# Mutations in a minibinder against Emiliania huxleyi acylphosphatase

The target was acylphosphatase from Emiliania huxleyi.

Target sequence: MSKATARLSRAHIFVSGRVQGVYYRDTTKAKGERLGLTGVAYNLADKRVEIVAEGPKAAIETLVEWCWKGPEGAHEVGFSNKLTRKRHVSGVEVRWELEEELGAAHQYAGFLNGGTKSS

Starting binder sequence: SAERRREYRFLQRRLRQAREILARLEAGDVDGAKADKDRYNPDFLDRIPIEVYTPAMRRKAIRALVDLIDDAEEDIAELQ

Modelled complex:
């Protein structure tokens, strides 16, 4: 168990641009795992990617900064191929969620590629 | 390097998944292909229409999938 004062945060991150079919969800999973975060990345019907990330706020903020990167972000987690070179981010929006009931209330056991989210 | 080796193993895993989906489509097992795509969530196949209702739609999906597999094989070759 981490320190008793560790605070769990959860954020919903919405990424716009050429972010579907370019390994964005797979590289987000890799980045989240490296940051020690749990969560999920989904494709949305409107062509955005939604990321739900859980963990220390500072680590989630690092993930948000990374979300702006195109091919460079993929390269940071070891992906450099024809599809990652097409990736382009035009917007990142973050909606923070804080839970008053702290403890073992993680919603995700790891960081997942969630596929397409049902509307 | 360690990063190239990790990408190599990752792309090989995605290729195995894509080839399994392709084999199901070629055999006419559209439901199995859809189930595999939903289970694996292979990012690079996001644009392949897996809900195929006609033979023409199935042939188009097969061609698109073959093209993506060929591209991934080229990427793998460049990692070695």
């Amino acid at each position: 168990m981490s320190k008793a004062t560790a605070r769990l945060s959860r954020a919903h991150i919405f990424v716009s641009g050429r972010v579907q079919g370019v390994y964005y969800r797979d590289t987000t999973k890799a980045k989240g795992e490296r940051l020690g975060l749990t969560g999920v990345a989904y494709n949305l019907a409107d062509k955005r990617v939604e990321i739900v990330a859980e963990g220390p706020k500072a680590a989630i903020e690092t993930l948000v900064e990374w979300c702006w990167k195109g091919p460079e972000g993929a390269h940071e987690v070891g992906f450099s191929n024809k599809l990652t070179r097409k990736r382009h981010v035009s917007g990142v929006e973050v909606r923070w969620e804080l839970e008053e009931e702290l403890g073992a209330a993680h919603q995700y056991a790891g960081f997942l590629n969630g596929g397409t989210k049902s509307s | 390097s360690a990063e190239r080796r990790r990408e190599y193993r990752f792309l090989q895993r995605r290729l195995r998944q894509a080839r399994e989906i392709l084999a199901r489509l070629e055999a006419g097992d559209v439901d199995g292909a859809k189930a595999d795509k939903d289970r694996y969530n292979p990012d690079f196949l996001d644009r392949i229409p897996i809900e195929v209702y006609t033979p023409a739609m199935r042939r188009k999906a097969i061609r698109a999938l073959v093209d993506l597999i060929d591209d991934a094989e080229e990427d793998i070759a460049e990692l070695q």

All structures and effects on binding were computed, and none has been tested by experiment.

## The binder loop

Under R47N, predicted affinity for the target went up. In the binder's loop, R47 had placed its positive charge near target R18, whereas the neutral asparagine lay lightly against target Q20 and G21. Relief of charge repulsion probably accounted for the gain, and this mutant became the working design.

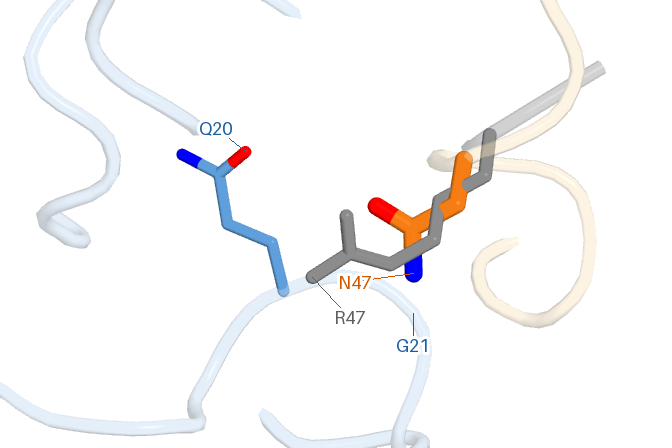
R47N beside target Q20 and G21, with the old side chain in gray, the new one in orange and target residues in blue. The close-ups each come from a single predicted structure, whose polar contacts are dashed; only those that persist from model to model count as bonds in the text.

With F44M, the binder's modeled hold on the target loosened sharply. The ring of loop residue F44 had rested against target Y23 and L83, and the methionine mutant could not be placed reliably. A flexible chain may have replaced the ring poorly in this sequence context, and the mutant was set aside.

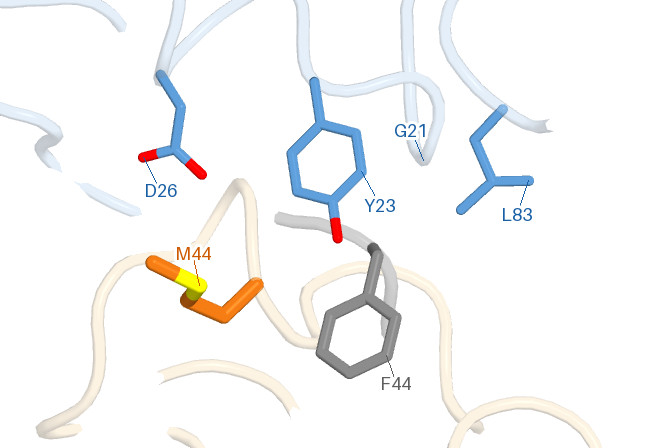
F44M laid onto the earlier design's pose, with target G21, Y23, D26 and L83.

## Helix 1

For E7L, the affinity prediction showed no real departure from the working design. Leucine preserved the packing against target F79 but could not form the glutamate's hydrogen bonds to target N81 and the S80 backbone. A salt bridge to target K82 also shifted from binder D75 to D71. The contacts did not explain why the lost hydrogen bonds cost so little, and E7 was retained.

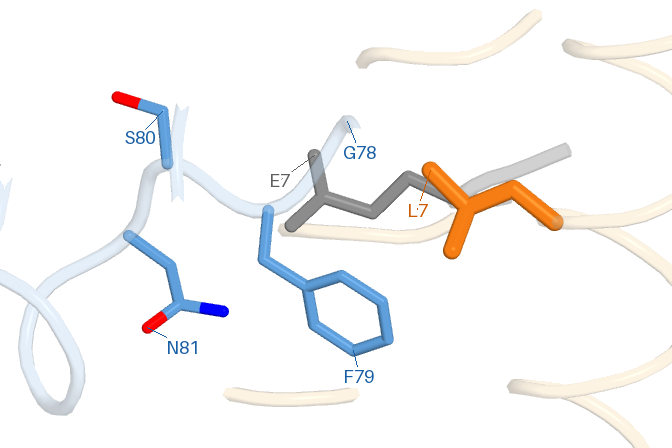
E7L beside target G78, F79, S80 and N81.

All told, the Q17R mutant was predicted to bind far more weakly. Binder Q17 had made no persistent contact with the target, and the mutant gave no dependable model of the complex, so the contacts offered no explanation.

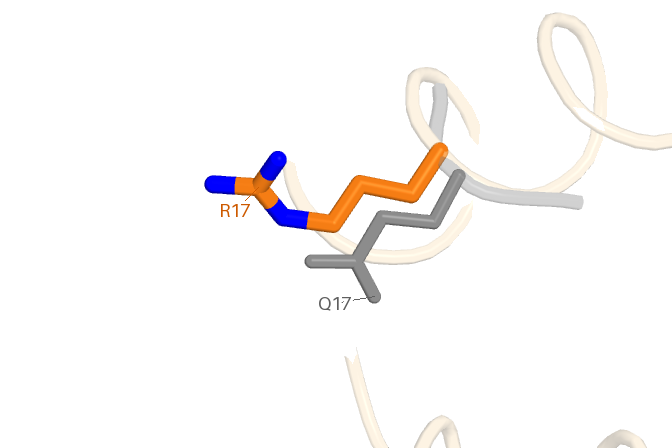
Q17R, with no target residue close enough to be drawn.

## Helix 2, the loop and helix 1

One would expect the D38E+P42L+F44M mutant to bind much more tightly than the working design. Position 38, on helix 2, had no stable target contact before or after. In the loop, L42 grazed target R25, and M44 met target Y23 and L83 more lightly than phenylalanine had. Binder D43 gained a hydrogen bond to target N113 while losing those to the backbone of target Y23 and Y24. Binder E74 settled against target K82, and binder R14 lost its salt bridge to target D26.

No single mutation could be credited, although the poor result for F44M alone suggested that its effect depended on the accompanying changes. All three joined R47N in the working design.

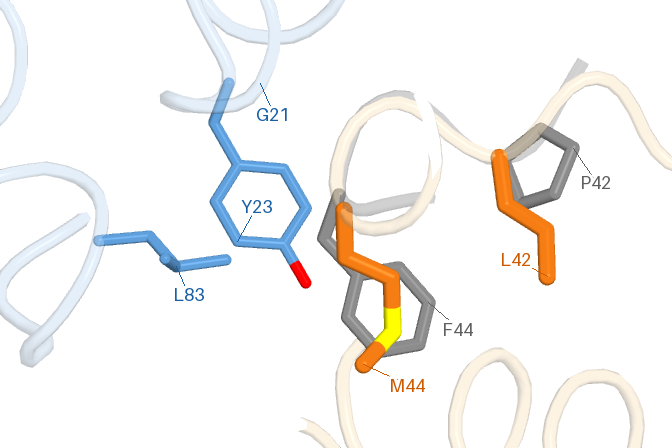
P42L+F44M, with target G21, Y23 and L83.

Under E7Y, computed affinity went down. On helix 1, tyrosine kept the contact with target F79 and the hydrogen bonds to target S80 and N81, but no longer packed against S80. Binder E3 gained a salt bridge to target R34, while binder D75 lost its packing against target K82. The bulky ring may have disturbed the fit along this target loop.

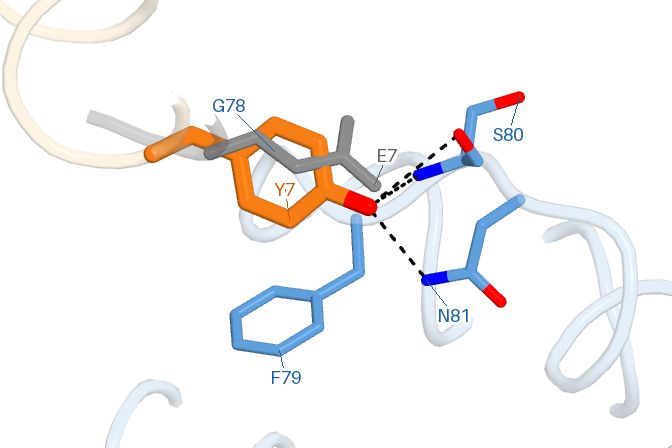
E7Y beside target G78, F79, S80 and N81.

With R39G, the predicted hold on the target loosened. Neither residue at this helix 2 position engaged the target consistently, so the contacts did not account for the decline. Glycine tends to destabilize helices and may have weakened the support for the binder's adjoining loop.

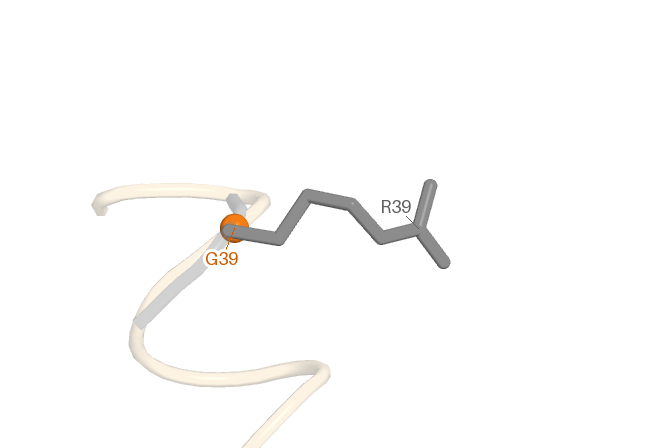
R39G, with no target residue near enough to be shown.

For F10L, the affinity estimate was a steep decline from the working design. From helix 1, F10 had lain against target Y23, D26 and F79, whereas leucine only brushed F79. Binder E74 also lost its packing against target K82. New salt bridges from binder E3 and R14 to target R34 and D26, respectively, apparently could not replace a ring that spanned separate segments of the target.

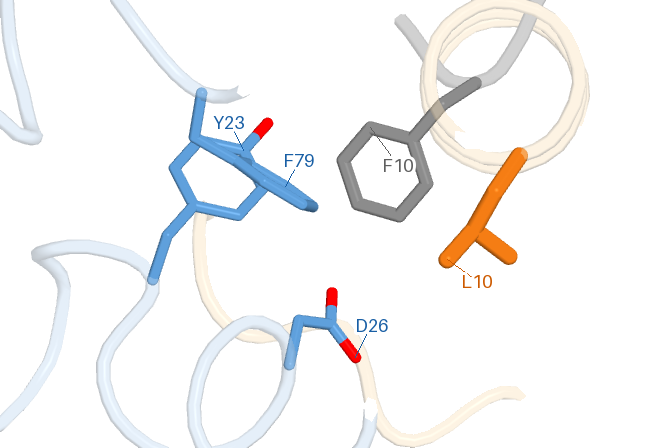
F10L beside target Y23, D26 and F79.

Overall, the E7Q mutant bound more weakly in the prediction. Glutamine formed hydrogen bonds to the backbone of target F79 and S80, but gave up the packing against them and the bond to target N81. Packing between binder E74 and target K82 was also lost. Since leucine had been tolerated here, poorer fit seemed a likelier cause than the loss of charge alone.

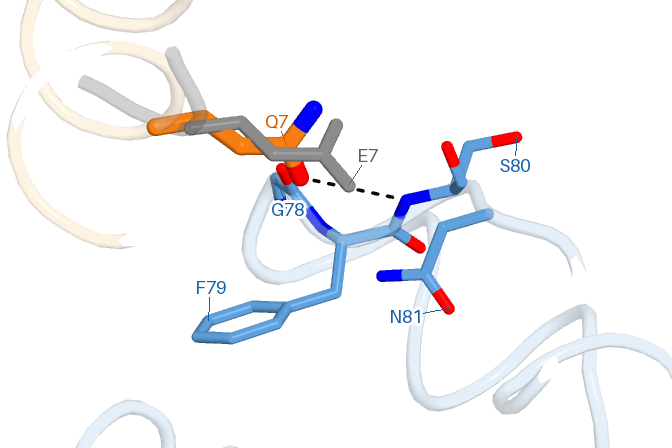
E7Q beside target G78, F79, S80 and N81.

## The loop and helices 1 and 3

The E7D+F10Y+D43N mutant would be expected to bind far more weakly than the working design. No reliable bound arrangement emerged. The mutations shortened the side chain that had reached target S80 and N81, added a hydroxyl to the ring at binder position 10, and removed the loop charge that had paired with target R25. Their individual effects could not be separated.

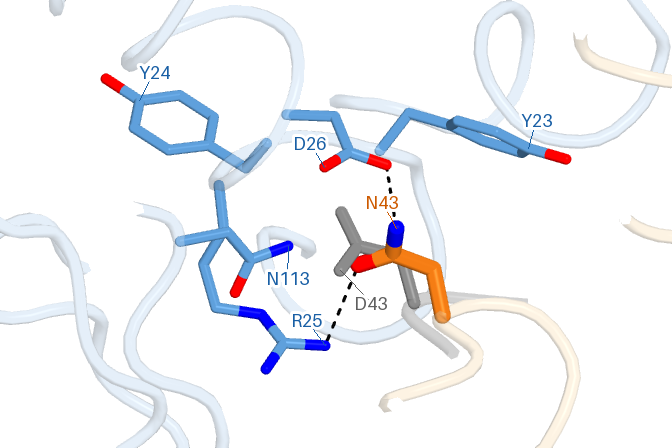
Binder D43N beside target Y23, Y24, R25, D26 and N113.

Under F10L+R14H+D75E, predicted affinity fell steeply. Binder L10 retained only target F79 as a partner, while H14 leaned on target Y23 and formed a hydrogen bond to it. On helix 3, E75 stayed against target N81 but lost the aspartate's contacts with target K82, which gained a salt bridge to binder D71. F10L had been very damaging alone and may have been sufficient to explain the result.

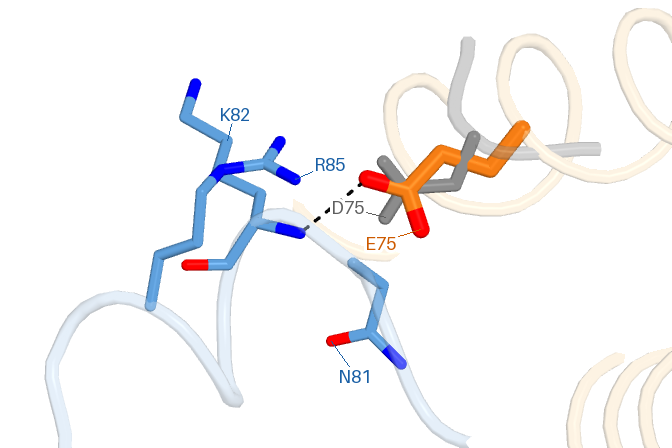
D75E beside target N81, K82 and R85.

With L11Q+N41Y+D46E, the modeled hold loosened greatly, and the binder's position became uncertain. Binder L11 had contacted target Y23, and N41 had formed hydrogen bonds to target R25 and N113. Binder D46 had paired with target R25 and bonded to target N43 and the G21 backbone. Larger loop residues may have disrupted this polar network, though the loss of leucine could also have contributed.

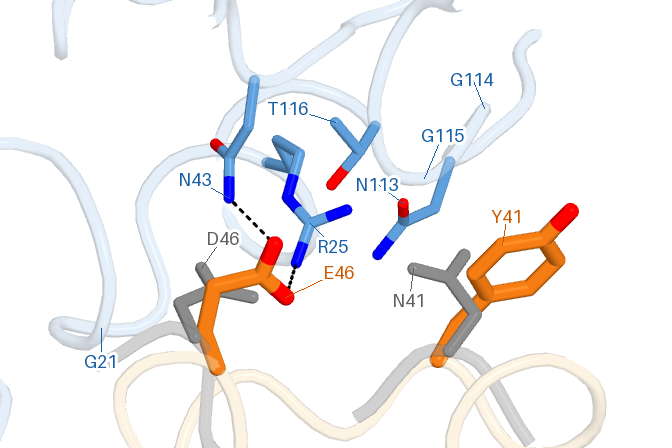
N41Y+D46E, with target G21, R25, N43, N113, G114, G115 and T116.

The affinity prediction for F10M was a decline from the working design. Methionine maintained packing against target Y23 and F79 but not D26, which formed a salt bridge with binder R14. Its longer reach may explain why it cost less than leucine, while still falling short of the broad aromatic ring.

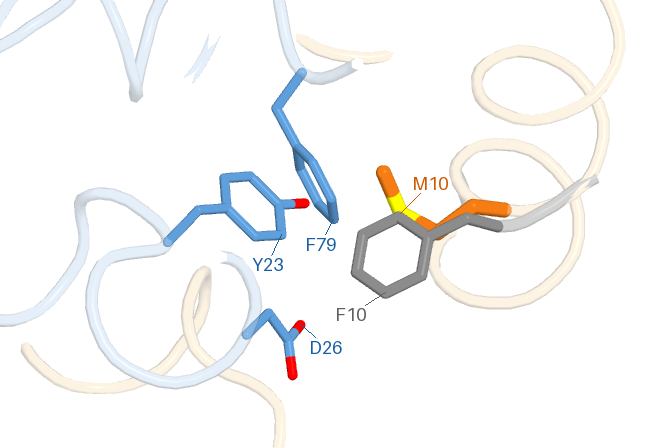
F10M beside target Y23, D26 and F79.

All told, the L11P mutant was computed to bind more weakly. Proline lost the leucine's contact with target Y23. Nearby, binder F10 came away from target Y23 and D26, and binder E7 lost its hydrogen bond to target N81, although binder R14 now engaged Y23 and D26. These wider changes were consistent with proline distorting helix 1.

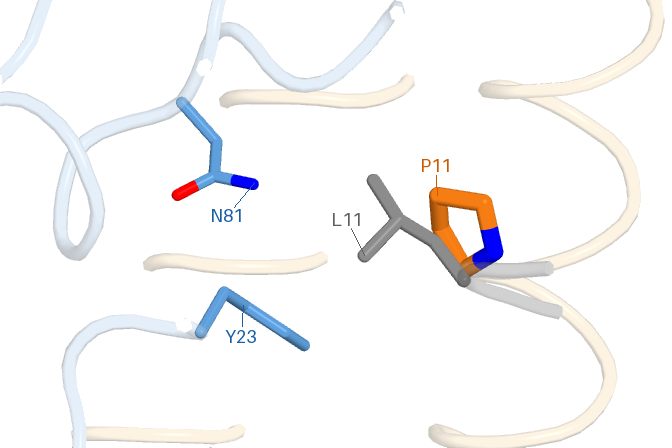
L11P beside target Y23 and N81.

One would expect the E78D mutant to bind about as tightly as the working design. On helix 3, E78 had only skimmed target K82, and the shorter aspartate made no lasting contact. That marginal interaction apparently contributed little, and the mutation was not carried forward.

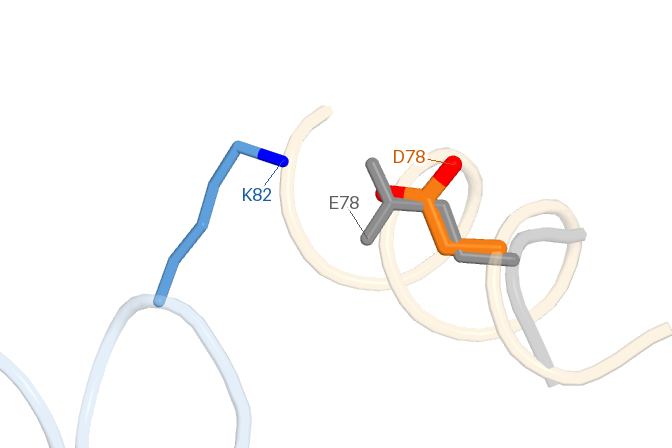
E78D beside target K82.

Under D43L, estimated affinity dropped sharply, and the complex could not be modeled with confidence. In the loop, D43 had formed a salt bridge with target R25 and hydrogen bonds to target N113 and the backbone of R25 and D26. Leucine can supply none of these, which probably outweighed any relief of repulsion from target D26.

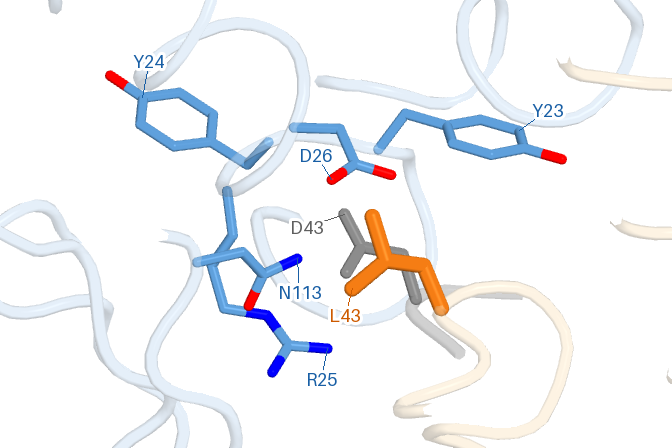
D43L beside target Y23, Y24, R25, D26 and N113.

With E7K+R14K+L42A, the predicted hold became far looser, and no trustworthy placement was found. Binder R14 and L42 had made only glancing contacts with target D26 and R25, respectively, whereas E7 had been closely engaged with target F79, S80 and N81. Lysine at position 7 was a plausible cause, but none of these mutations was tested alone.

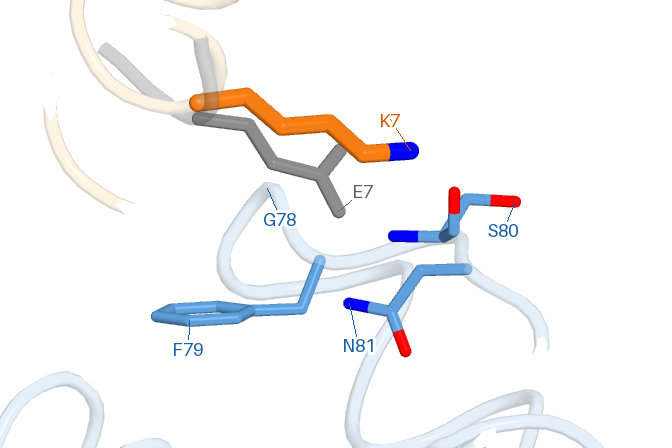
E7K laid onto the earlier design's pose, with target G78, F79, S80 and N81.

For F10K, computed affinity showed a large decline from the working design. Lysine kept none of the ring's contacts, and binder E7 also lost its packing against target F79. Binder R14 gained contacts with target Y23 and D26, and binder R6 no longer lay near the like charge of target R34, but these changes did not compensate. A charged side chain appeared poorly suited to the aromatic surfaces of target Y23 and F79.

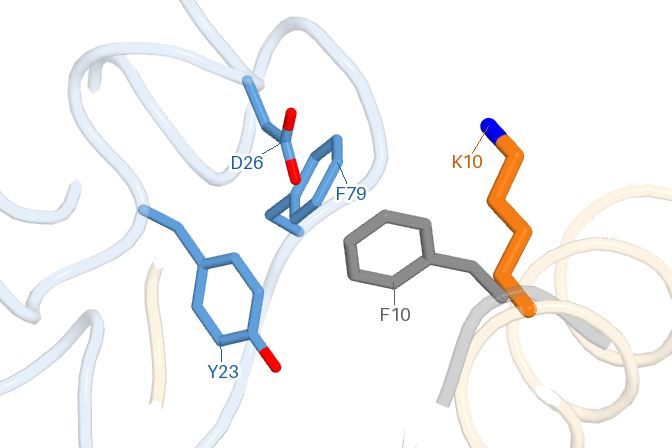
F10K beside target Y23, D26 and F79.

## The whole interface

The best design carried D38E+P42L+F44M+R47N. It was predicted to bind far more strongly than the starting binder, and its interface was modeled with confidence.

Final binder sequence: SAERRREYRFLQRRLRQAREILARLEAGDVDGAKADKERYNLDMLDNIPIEVYTPAMRRKAIRALVDLIDDAEEDIAELQ

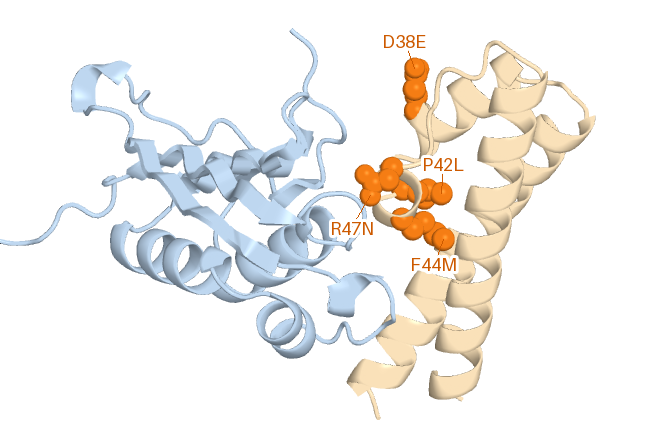
The final complex, with the target in pale blue, the binder in pale orange and side chains that differ from the start as orange spheres.

On helix 1, the predictions favored phenylalanine at position 10, spanning target Y23, D26 and F79, with L11 beside it against Y23. Glutamate at position 7 suited target F79, S80 and N81, and leucine was the only tested replacement that matched it.

In the binder loop, the favored design presented short polar side chains: D43 and D46 paired with target R25, and N41 bonded to target R25 and N113. Of these, only D43 was mutated alone. Neutral asparagine was preferred to arginine at position 47, where a positive charge had lain near target R18. Binder M44 was favored only in the company of E38 and L42. On helix 3, the acidic D71, E74 and D75 gathered around target K82, while position 78 tolerated shortening.

The predictions argued against aliphatic or positively charged replacements for F10, a hydrophobic residue in place of D43, and helix breakers at positions 11 and 39. They also disfavored arginine at position 17, so positions without a target contact could not be assumed free to change.